# Editing a minibinder against a plasmid maintenance killer protein

The target is a bacterial plasmid maintenance system killer protein. Its binding site is a mostly helical surface with both charged and hydrophobic side chains, and the binder is a 68-residue minibinder.

Target sequence: MPQKYKDKRTAKFAAGDRVKKFQAFERQAYKRLEILEAAPNKESLIALPSNHFEALSGDRKGQYSIRINDKWRICFEWTETENRPFNIEIVDYH

Starting design: PPFLNEAQLKAEYEKSMKIIEKYASEELQAAVQRVYREIVLGDSSEQDKNDVVLYIKLIAESKEKAAQ

Computed backbone of the complex, before any changes:
């Protein structure tokens, strides 16, 4: 079964723990994570303009991203059979 | 574009929730209610509140379209 969160830092944050690296933007990250995890399908994520939804390429081919702020994104994969995200990761995109 | 005020946000949410209650699973209904409670009724910017109510409307439209 695929992991819901790709790394321990993202999993810790999603569980409600403070993550020092995310402190400056933790409310924005939490809001975006809630939007992602509530999504019933990819189409709803794509349709919300503030998500700035992208299908990624290169080393991240097969992943998608939605925007937290100018430097940070949530990257994830999408299971079409269950319509849910997996391998969720909060990533510095500077 | 002008932000909706509190009464307008509530009215839009209630319209969307009627559609979601009709066409969506109990799990999705609970997830939408949680997002509204935490963001729109919480201590959030006007932009974030409007963003979430728009998102809930888009979810409702997607579910209604799928039922047709």
């Amino acid at each position: 079964m695929p992991q819901k969160y790709k790394d321990k830092r993202t999993a810790k944050f999603a569980a409600g723990d403070r993550v020092k690296k995310f402190q400056a933007f933790e409310r924005q990250a939490y809001k975006r994570l809630e939007i992602l995890e509530a999504a019933p399908n990819k189409e709803s994520l794509i349709a919300l303009p503030s998500n700035h939804f992208e299908a990624l390429s290169g080393d991240r081919k097969g992943q998608y991203s939605i925007r937290i702020n100018d430097k940070w994104r949530i990257c994830f994969e999408w299971t079409e059979t269950e319509n849910r995200p997996f391998n969720i990761e909060i990533v510095d995109y500077h | 574009p002008p932000f909706l005020n509190e009464a307008q946000l509530k009215a839009e949410y209630e319209k969307s929730m009627k559609i979601i209650e009709k066409y969506a699973s109990e799990e999705l209904q609970a997830a939408v209610q949680r997002v509204y409670r935490e963001i729109v009724l919480g201590d959030s910017s006007e932009q974030d509140k409007n963003d979430v109510v728009l998102y809930i409307k888009l979810i409702a439209e997607s579910k209604e379209k799928a039922a047709q």

The site includes charged Arg27, Lys31, Arg32 and Glu34, nonpolar Ile35, Ala38, Ala39, Pro40, Leu48 and Pro49, and polar Ser44 and Ser50. The binder faces it with its second and third helices. All structures and outcomes here come from computational prediction, not measurement. Each mutant is built on the running best, initially the starting design, and compared with it.

## Val35Ile

Following Val35Ile, the complex shows greatly impaired predicted binding. This second-helix position rests against target Glu34 with either side chain. Elsewhere, the third helix gains some contacts, but binder Leu28, Ala31 and Leu58 lose target Pro40, Ala38 and Ala47, respectively. The extra methyl group may disturb how this design seats, and the edit is dropped.

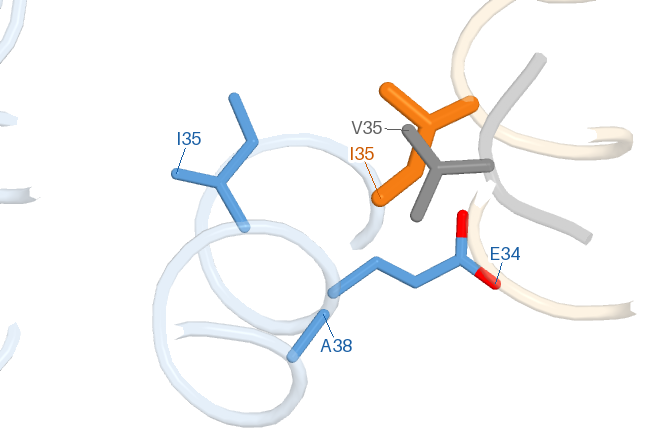
Val35Ile beside target Glu34, Ile35 and Ala38, with the old side chain gray, the new one orange and target residues blue. The close-ups each come from a single predicted structure, whose polar contacts are dashed; the text follows the consensus of the predictions, so the two can differ.

## Ser44Glu

Relative to the running best, Ser44Glu is predicted to make a much poorer binder. Binder Ser44 lies in a loop with no lasting target contact, and the mutant cannot be placed reliably on the target. The contacts do not explain the loss. Serine stays.

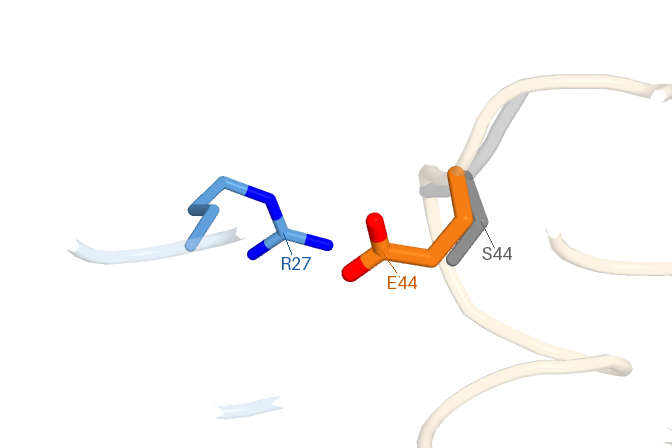
Ser44Glu near target Arg27, with the mutant laid onto the earlier design's pose.

## Glu38Asn and Asp48Glu

Together, Glu38Asn and Asp48Glu appear to improve computed binding. On the second helix, Glu38 only grazes target Tyr30, whereas Asn38 hydrogen-bonds to target Glu34. On the third, Asp48 forms a salt bridge with target Lys31, whereas the longer Glu48 pairs with target Arg32 and hydrogen-bonds to Ser50.

The pose shifts. Binder Val35 and Ile39 now both meet target Ile35, and binder Leu28 moves from target Pro40 to Ala38, while binder Ala31 and Asp51 lose target Ala38 and Ser50, respectively. Less negative charge near target Glu34 and more reach at position 48 could each help. Both edits enter the running best.

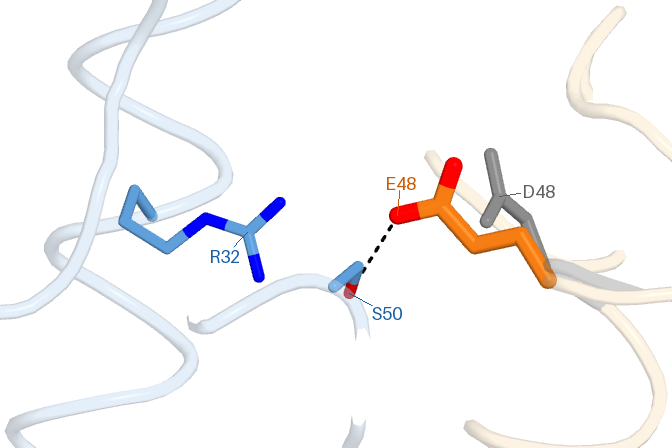
Asp48Glu with target Arg32 and Ser50, with the old binder laid onto the new pose.

## Gln33Arg and Tyr55Val

The model suggests that Gln33Arg with Tyr55Val greatly loosens binding. Gln33, on the second helix, has no stable target contact. Tyr55, on the third, hydrogen-bonds to the backbone of target Ile35 and Ala39 and lies against both, as well as target Ser44 and Leu48. The mutant's placement is uncertain. Losing tyrosine seems the likelier cause, though this pair cannot establish that, and neither edit is kept.

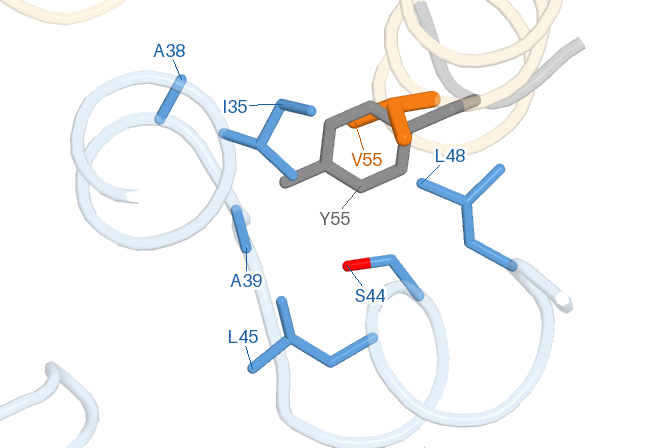
Tyr55Val among target Ile35, Ala38, Ala39, Ser44, Leu45 and Leu48.

## Ile39Asn and Asp51Val

Following Ile39Asn and Asp51Val, predicted binding is severely impaired. Second-helix Ile39 sits against target Lys31 and Ile35, which the polar asparagine hardly reaches. Third-helix position 51 trades target Pro49 for Leu48, and binder Glu48 loses its salt bridge to target Arg32. Both the lost hydrophobic packing and the lost charge pairing may contribute. The pair is dropped.

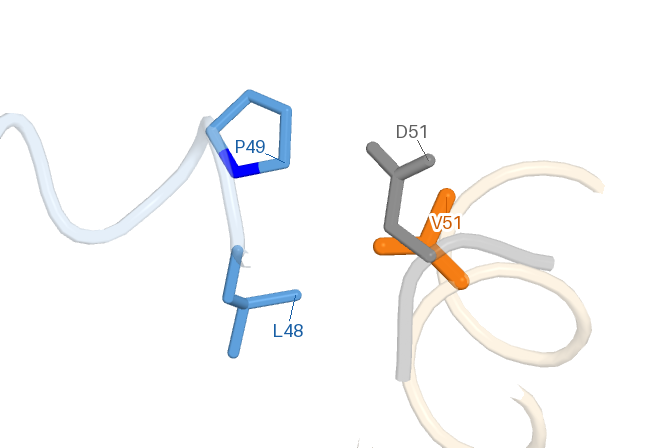
Asp51Val beside target Leu48 and Pro49.

## Tyr55Val

Relative to the running best, Tyr55Val alone makes a far poorer predicted binder. Valine has no hydroxyl for the backbone of target Ile35 and Ala39 and no ring to cover the surrounding surface, and no dependable pose emerges. This edit is thus enough to damage the present design without Gln33Arg. Tyrosine stays.

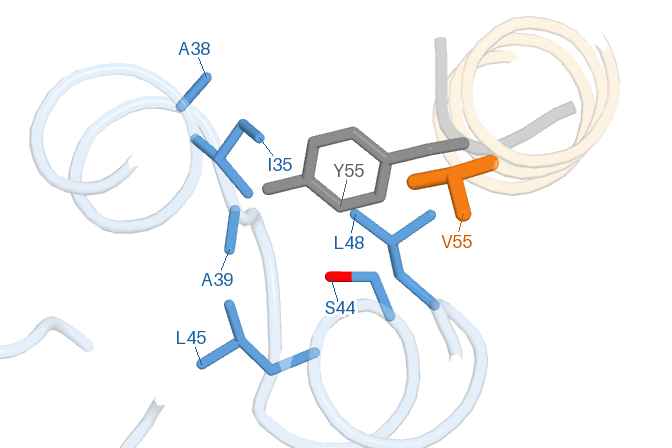
Tyr55Val facing target Ile35, Ala38, Ala39, Ser44, Leu45 and Leu48.

## Leu28Phe and Glu48Asp

Leu28Phe with Glu48Asp appears to impair modeled binding. Position 28, on the second helix, contacts target Ala38 as either leucine or phenylalanine. Asp48 keeps the negative charge but loses the salt bridge to target Arg32 and only brushes Ser50. Its shorter reach is a plausible cause, although the phenylalanine may contribute. Neither edit carries forward.

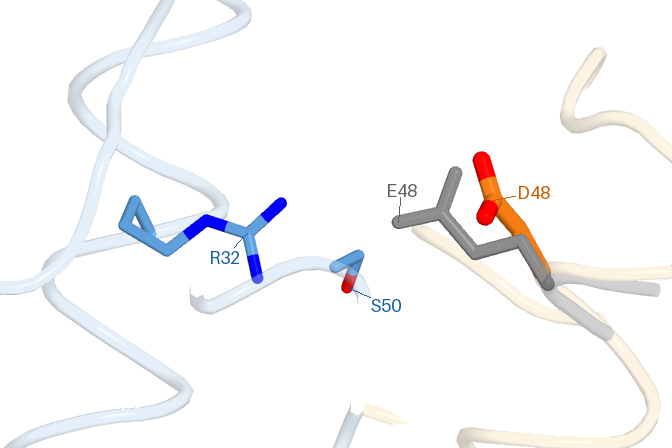
Glu48Asp beside target Arg32 and Ser50.

## Arg34Asn and Glu48Tyr

Modeling suggests that Arg34Asn with Glu48Tyr sharply loosens binding. In the running best, second-helix Arg34 lies along target Glu34 and forms a salt bridge with it, while binder Glu48 engages target Arg32 and Ser50. Both replacements are neutral, and removing complementary charges from both helices may be why the mutant has no convincing placement. It is set aside.

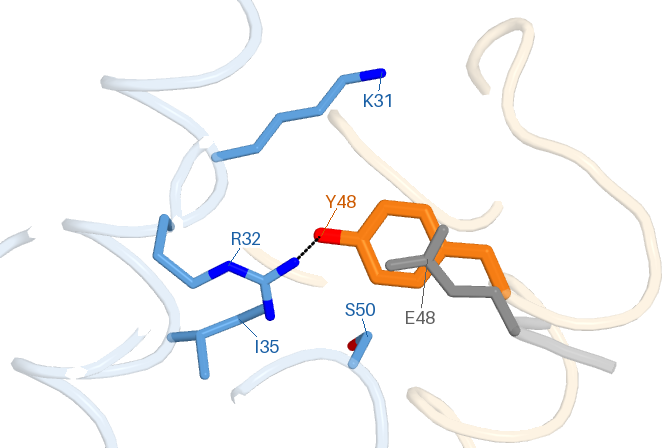
Glu48Tyr with target Lys31, Arg32, Ile35 and Ser50.

## Ser44Arg

Following Ser44Arg, the complex shows much weaker predicted binding. The binder's loop serine now skims target Lys31, and with arginine the pose is unreliable. Charge repulsion alone is an unlikely account, since glutamate also fares badly here in the starting design. The loop may instead need a small residue to hold its shape, and serine is retained.

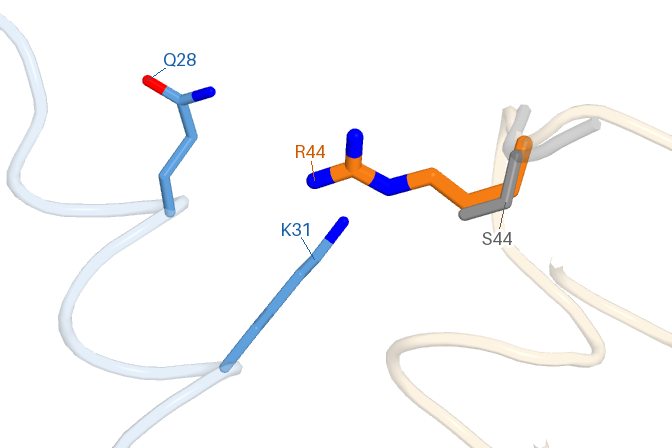
Ser44Arg near target Gln28 and Lys31.

## Arg34His and Tyr55Ala

Relative to the running best, Arg34His with Tyr55Ala is expected to give a much poorer binder. Histidine, shorter and mostly neutral, is a weak substitute for arginine opposite target Glu34. Alanine lacks the ring and hydroxyl that engage target Ile35 and Ala39. The mutant has no trustworthy pose, the two effects cannot be separated, and both edits are dropped.

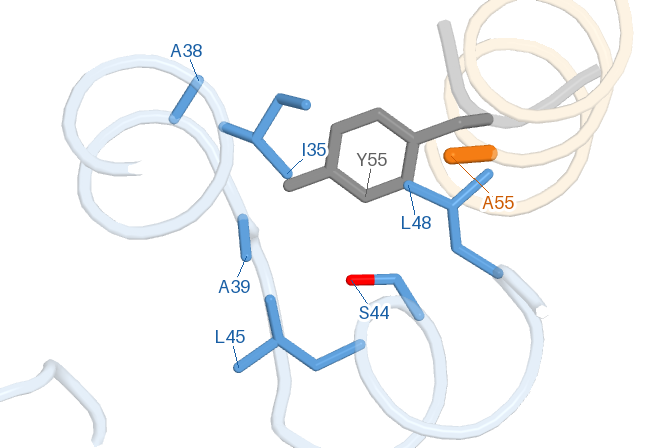
Tyr55Ala among target Ile35, Ala38, Ala39, Ser44, Leu45 and Leu48.

## Tyr55His

Tyr55His appears to impair predicted binding severely. Histidine is aromatic and can form hydrogen bonds, yet the binder's position becomes uncertain. The smaller, more polar ring probably cannot both reach the backbone of target Ile35 and Ala39 and cover Leu48, support that this design seems to need. Tyrosine stays.

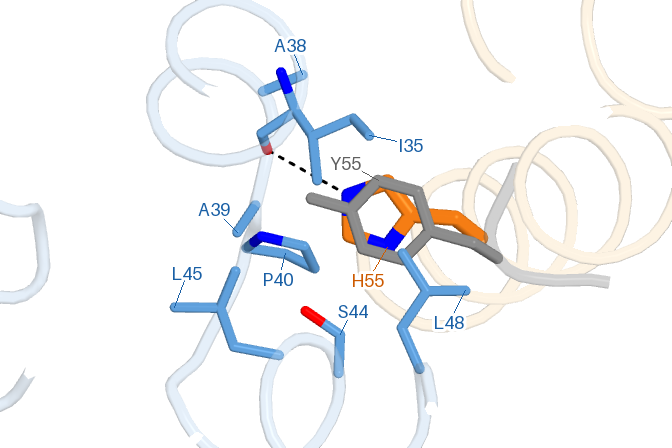
Tyr55His with target Ile35, Ala38, Ala39, Pro40, Ser44, Leu45 and Leu48.

## Arg34Asp

The modeled complex suggests that Arg34Asp, versus the running best, greatly loosens binding. Arginine's packing and salt bridge with target Glu34 give way to two carboxylates close together. Replacing attraction with repulsion is the likely cause, and the edit is not kept.

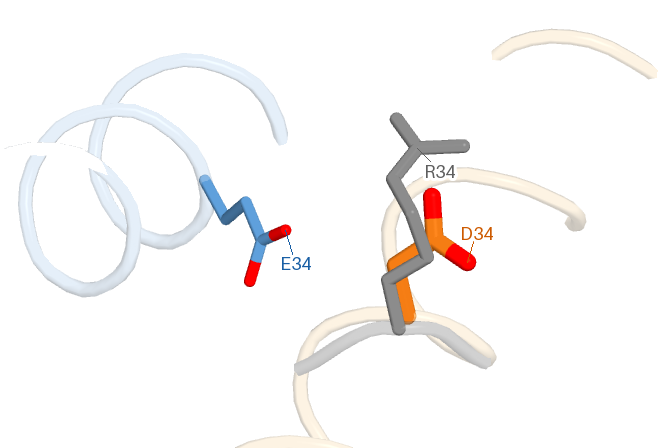
Arg34Asp opposite target Glu34.

## Val35Ile with Asn38 and Glu48 in place

Following Val35Ile, the complex shows greatly improved predicted binding. Valine and isoleucine both lie against target Glu34 and Ile35, so the partners alone do not explain the gain. The same edit is very costly in the starting design, where this position does not pack against target Ile35. The shifted pose may offer a space that the extra methyl group fills. This mutant becomes the running best.

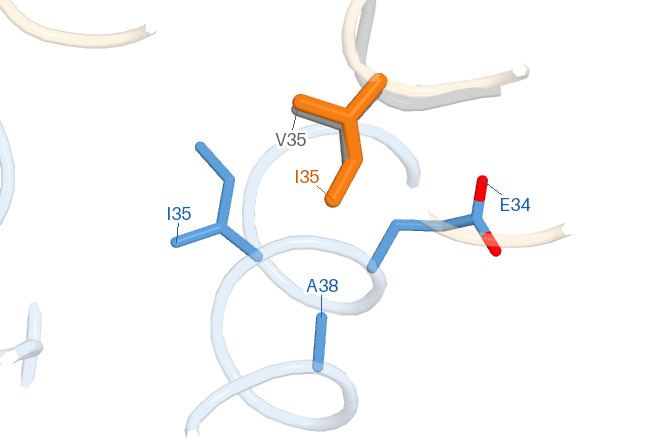
Val35Ile against target Glu34, Ile35 and Ala38.

## Tyr55Val with binder Ile35 in place

Relative to the running best, Tyr55Val makes a roughly equivalent predicted binder. Val55 loses the backbone hydrogen bonds and keeps only target Leu48. Binder Gln47 picks up target Pro49, while binder Asp51 leaves that proline for target Leu48 and the Ser50 backbone. Binder Glu48 loses its bond to target Ser50.

The earlier Tyr55Val single mutant differs from this one only at position 35, so the binder's isoleucine may steady the interface enough to tolerate the loss. With no clear gain, tyrosine is retained.

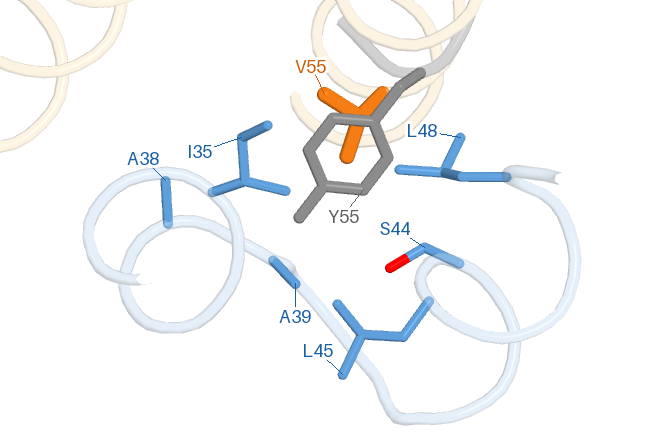
Tyr55Val beside target Ile35, Ala38, Ala39, Ser44, Leu45 and Leu48.

## Glu48Ile

Glu48Ile appears to weaken computed binding greatly. In this running best, Glu48 hydrogen-bonds to target Ser50, while isoleucine finds no consistent partner. A new salt bridge from binder Asp43 to target Lys31 does not compensate. The preceding mutant loses the same hydrogen bond at little cost, so the problem may be a nonpolar group replacing an acid near the target's basic residues. Glutamate stays.

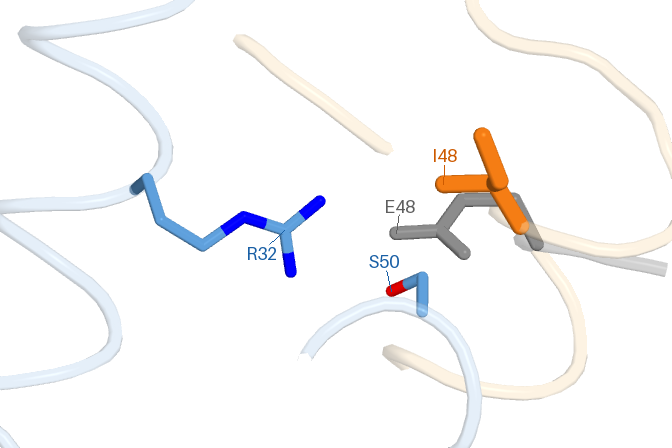
Glu48Ile near target Arg32 and Ser50.

## Val52Ala

The modeled complex suggests that Val52Ala leaves binding about unchanged. Third-helix Val52 only grazes target Leu48, and alanine has no lasting contact. Other contacts rearrange: binder Ser44 gains a hydrogen bond to target Lys31, for example, while binder Glu48 loses its bond to target Ser50. Position 52 seems peripheral, and the running best stands.

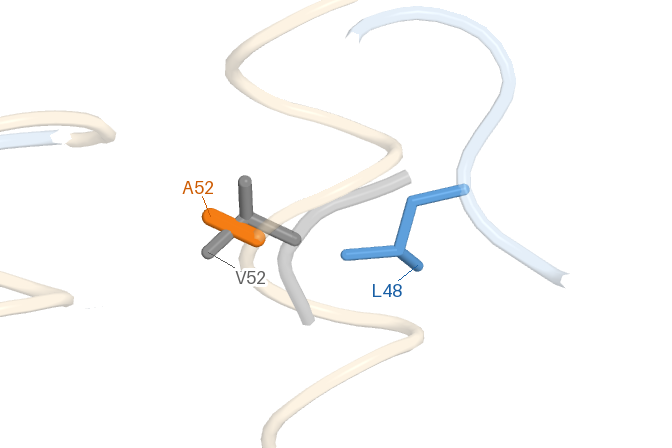
Val52Ala beside target Leu48.

## Glu48Leu and Asp51Trp

Following Glu48Leu and Asp51Trp, predicted binding falls steeply. Binder Glu48 bonds to target Ser50 and Asp51 rests on target Pro49, but the mutant cannot be positioned with confidence. Removing both acids near the target's basic patch may be responsible, as may the bulk of tryptophan. Neither edit is kept.

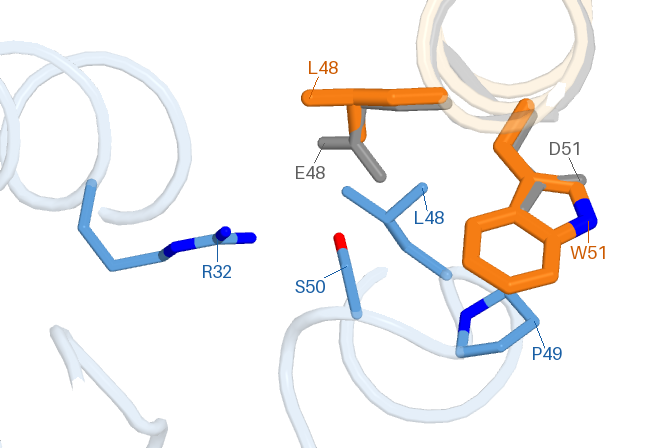
Asp51Trp and Glu48Leu with target Arg32, Leu48, Pro49 and Ser50.

## Ala31Leu and Asn38Asp

Relative to the running best, Ala31Leu with Asn38Asp is predicted to make a comparable binder. On the second helix, Ala31 scarcely reaches target Glu34, whereas leucine lies across target Glu34, Glu37 and Ala38. Binder Asn38, now only brushing target Lys31, becomes an acid close to target Glu34. Binder Arg34 and Ile35 also lose packing against target Glu34 and Ile35, respectively. Gains and losses may cancel, and the pair is not carried forward.

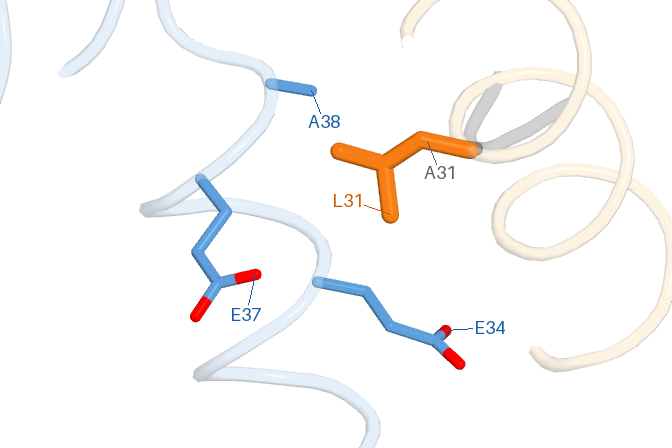
Ala31Leu against target Glu34, Glu37 and Ala38.

## The final design

The overall best carries Val35Ile, Glu38Asn and Asp48Glu. It is predicted to bind far better than the start, and its interface is modeled with confidence.

Final sequence: PPFLNEAQLKAEYEKSMKIIEKYASEELQAAVQRIYRNIVLGDSSEQEKNDVVLYIKLIAESKEKAAQ

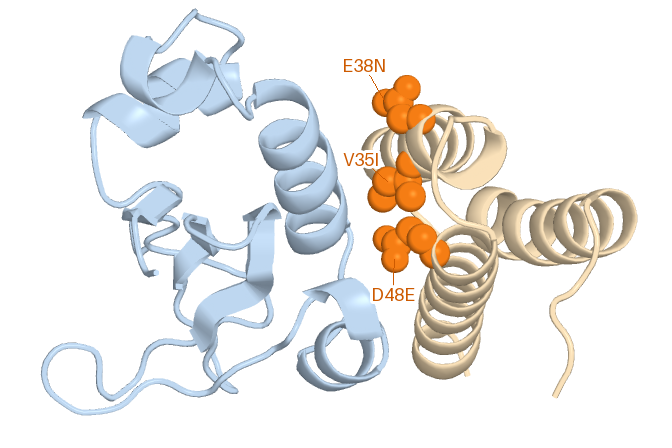
The whole final complex, with the target pale blue, the binder pale orange and the side chains that differ from the start as orange spheres.

## What this target wants from a binder

The predictions favor a hydrophobic center around target Ile35, covered by binder Ile35, Ile39 and Tyr55. Isoleucine at position 35 helps with Asn38 and Glu48 present and hurts without them. Tyr55 supplies both packing and backbone hydrogen bonds, and valine is tolerated there only once binder Ile35 is in place. Binder Leu28, Leu58, Ile59 and Ser62 extend the contact over target Ala38, Pro40 and Ser44.

Around that center, the favored design has complementary polar groups: binder Arg34 against target Glu34, Asp43 against target Arg27, and Glu48 by target Ser50 and Arg32. It keeps Asp51 against target Pro49 and serine at binder position 44.

The predictions disfavor an acid at binder position 34, a hydrophobic residue at 48 and long charged side chains at 44. A polar residue at 39 and nonpolar residues at 51 also fare poorly, though only paired edits test them.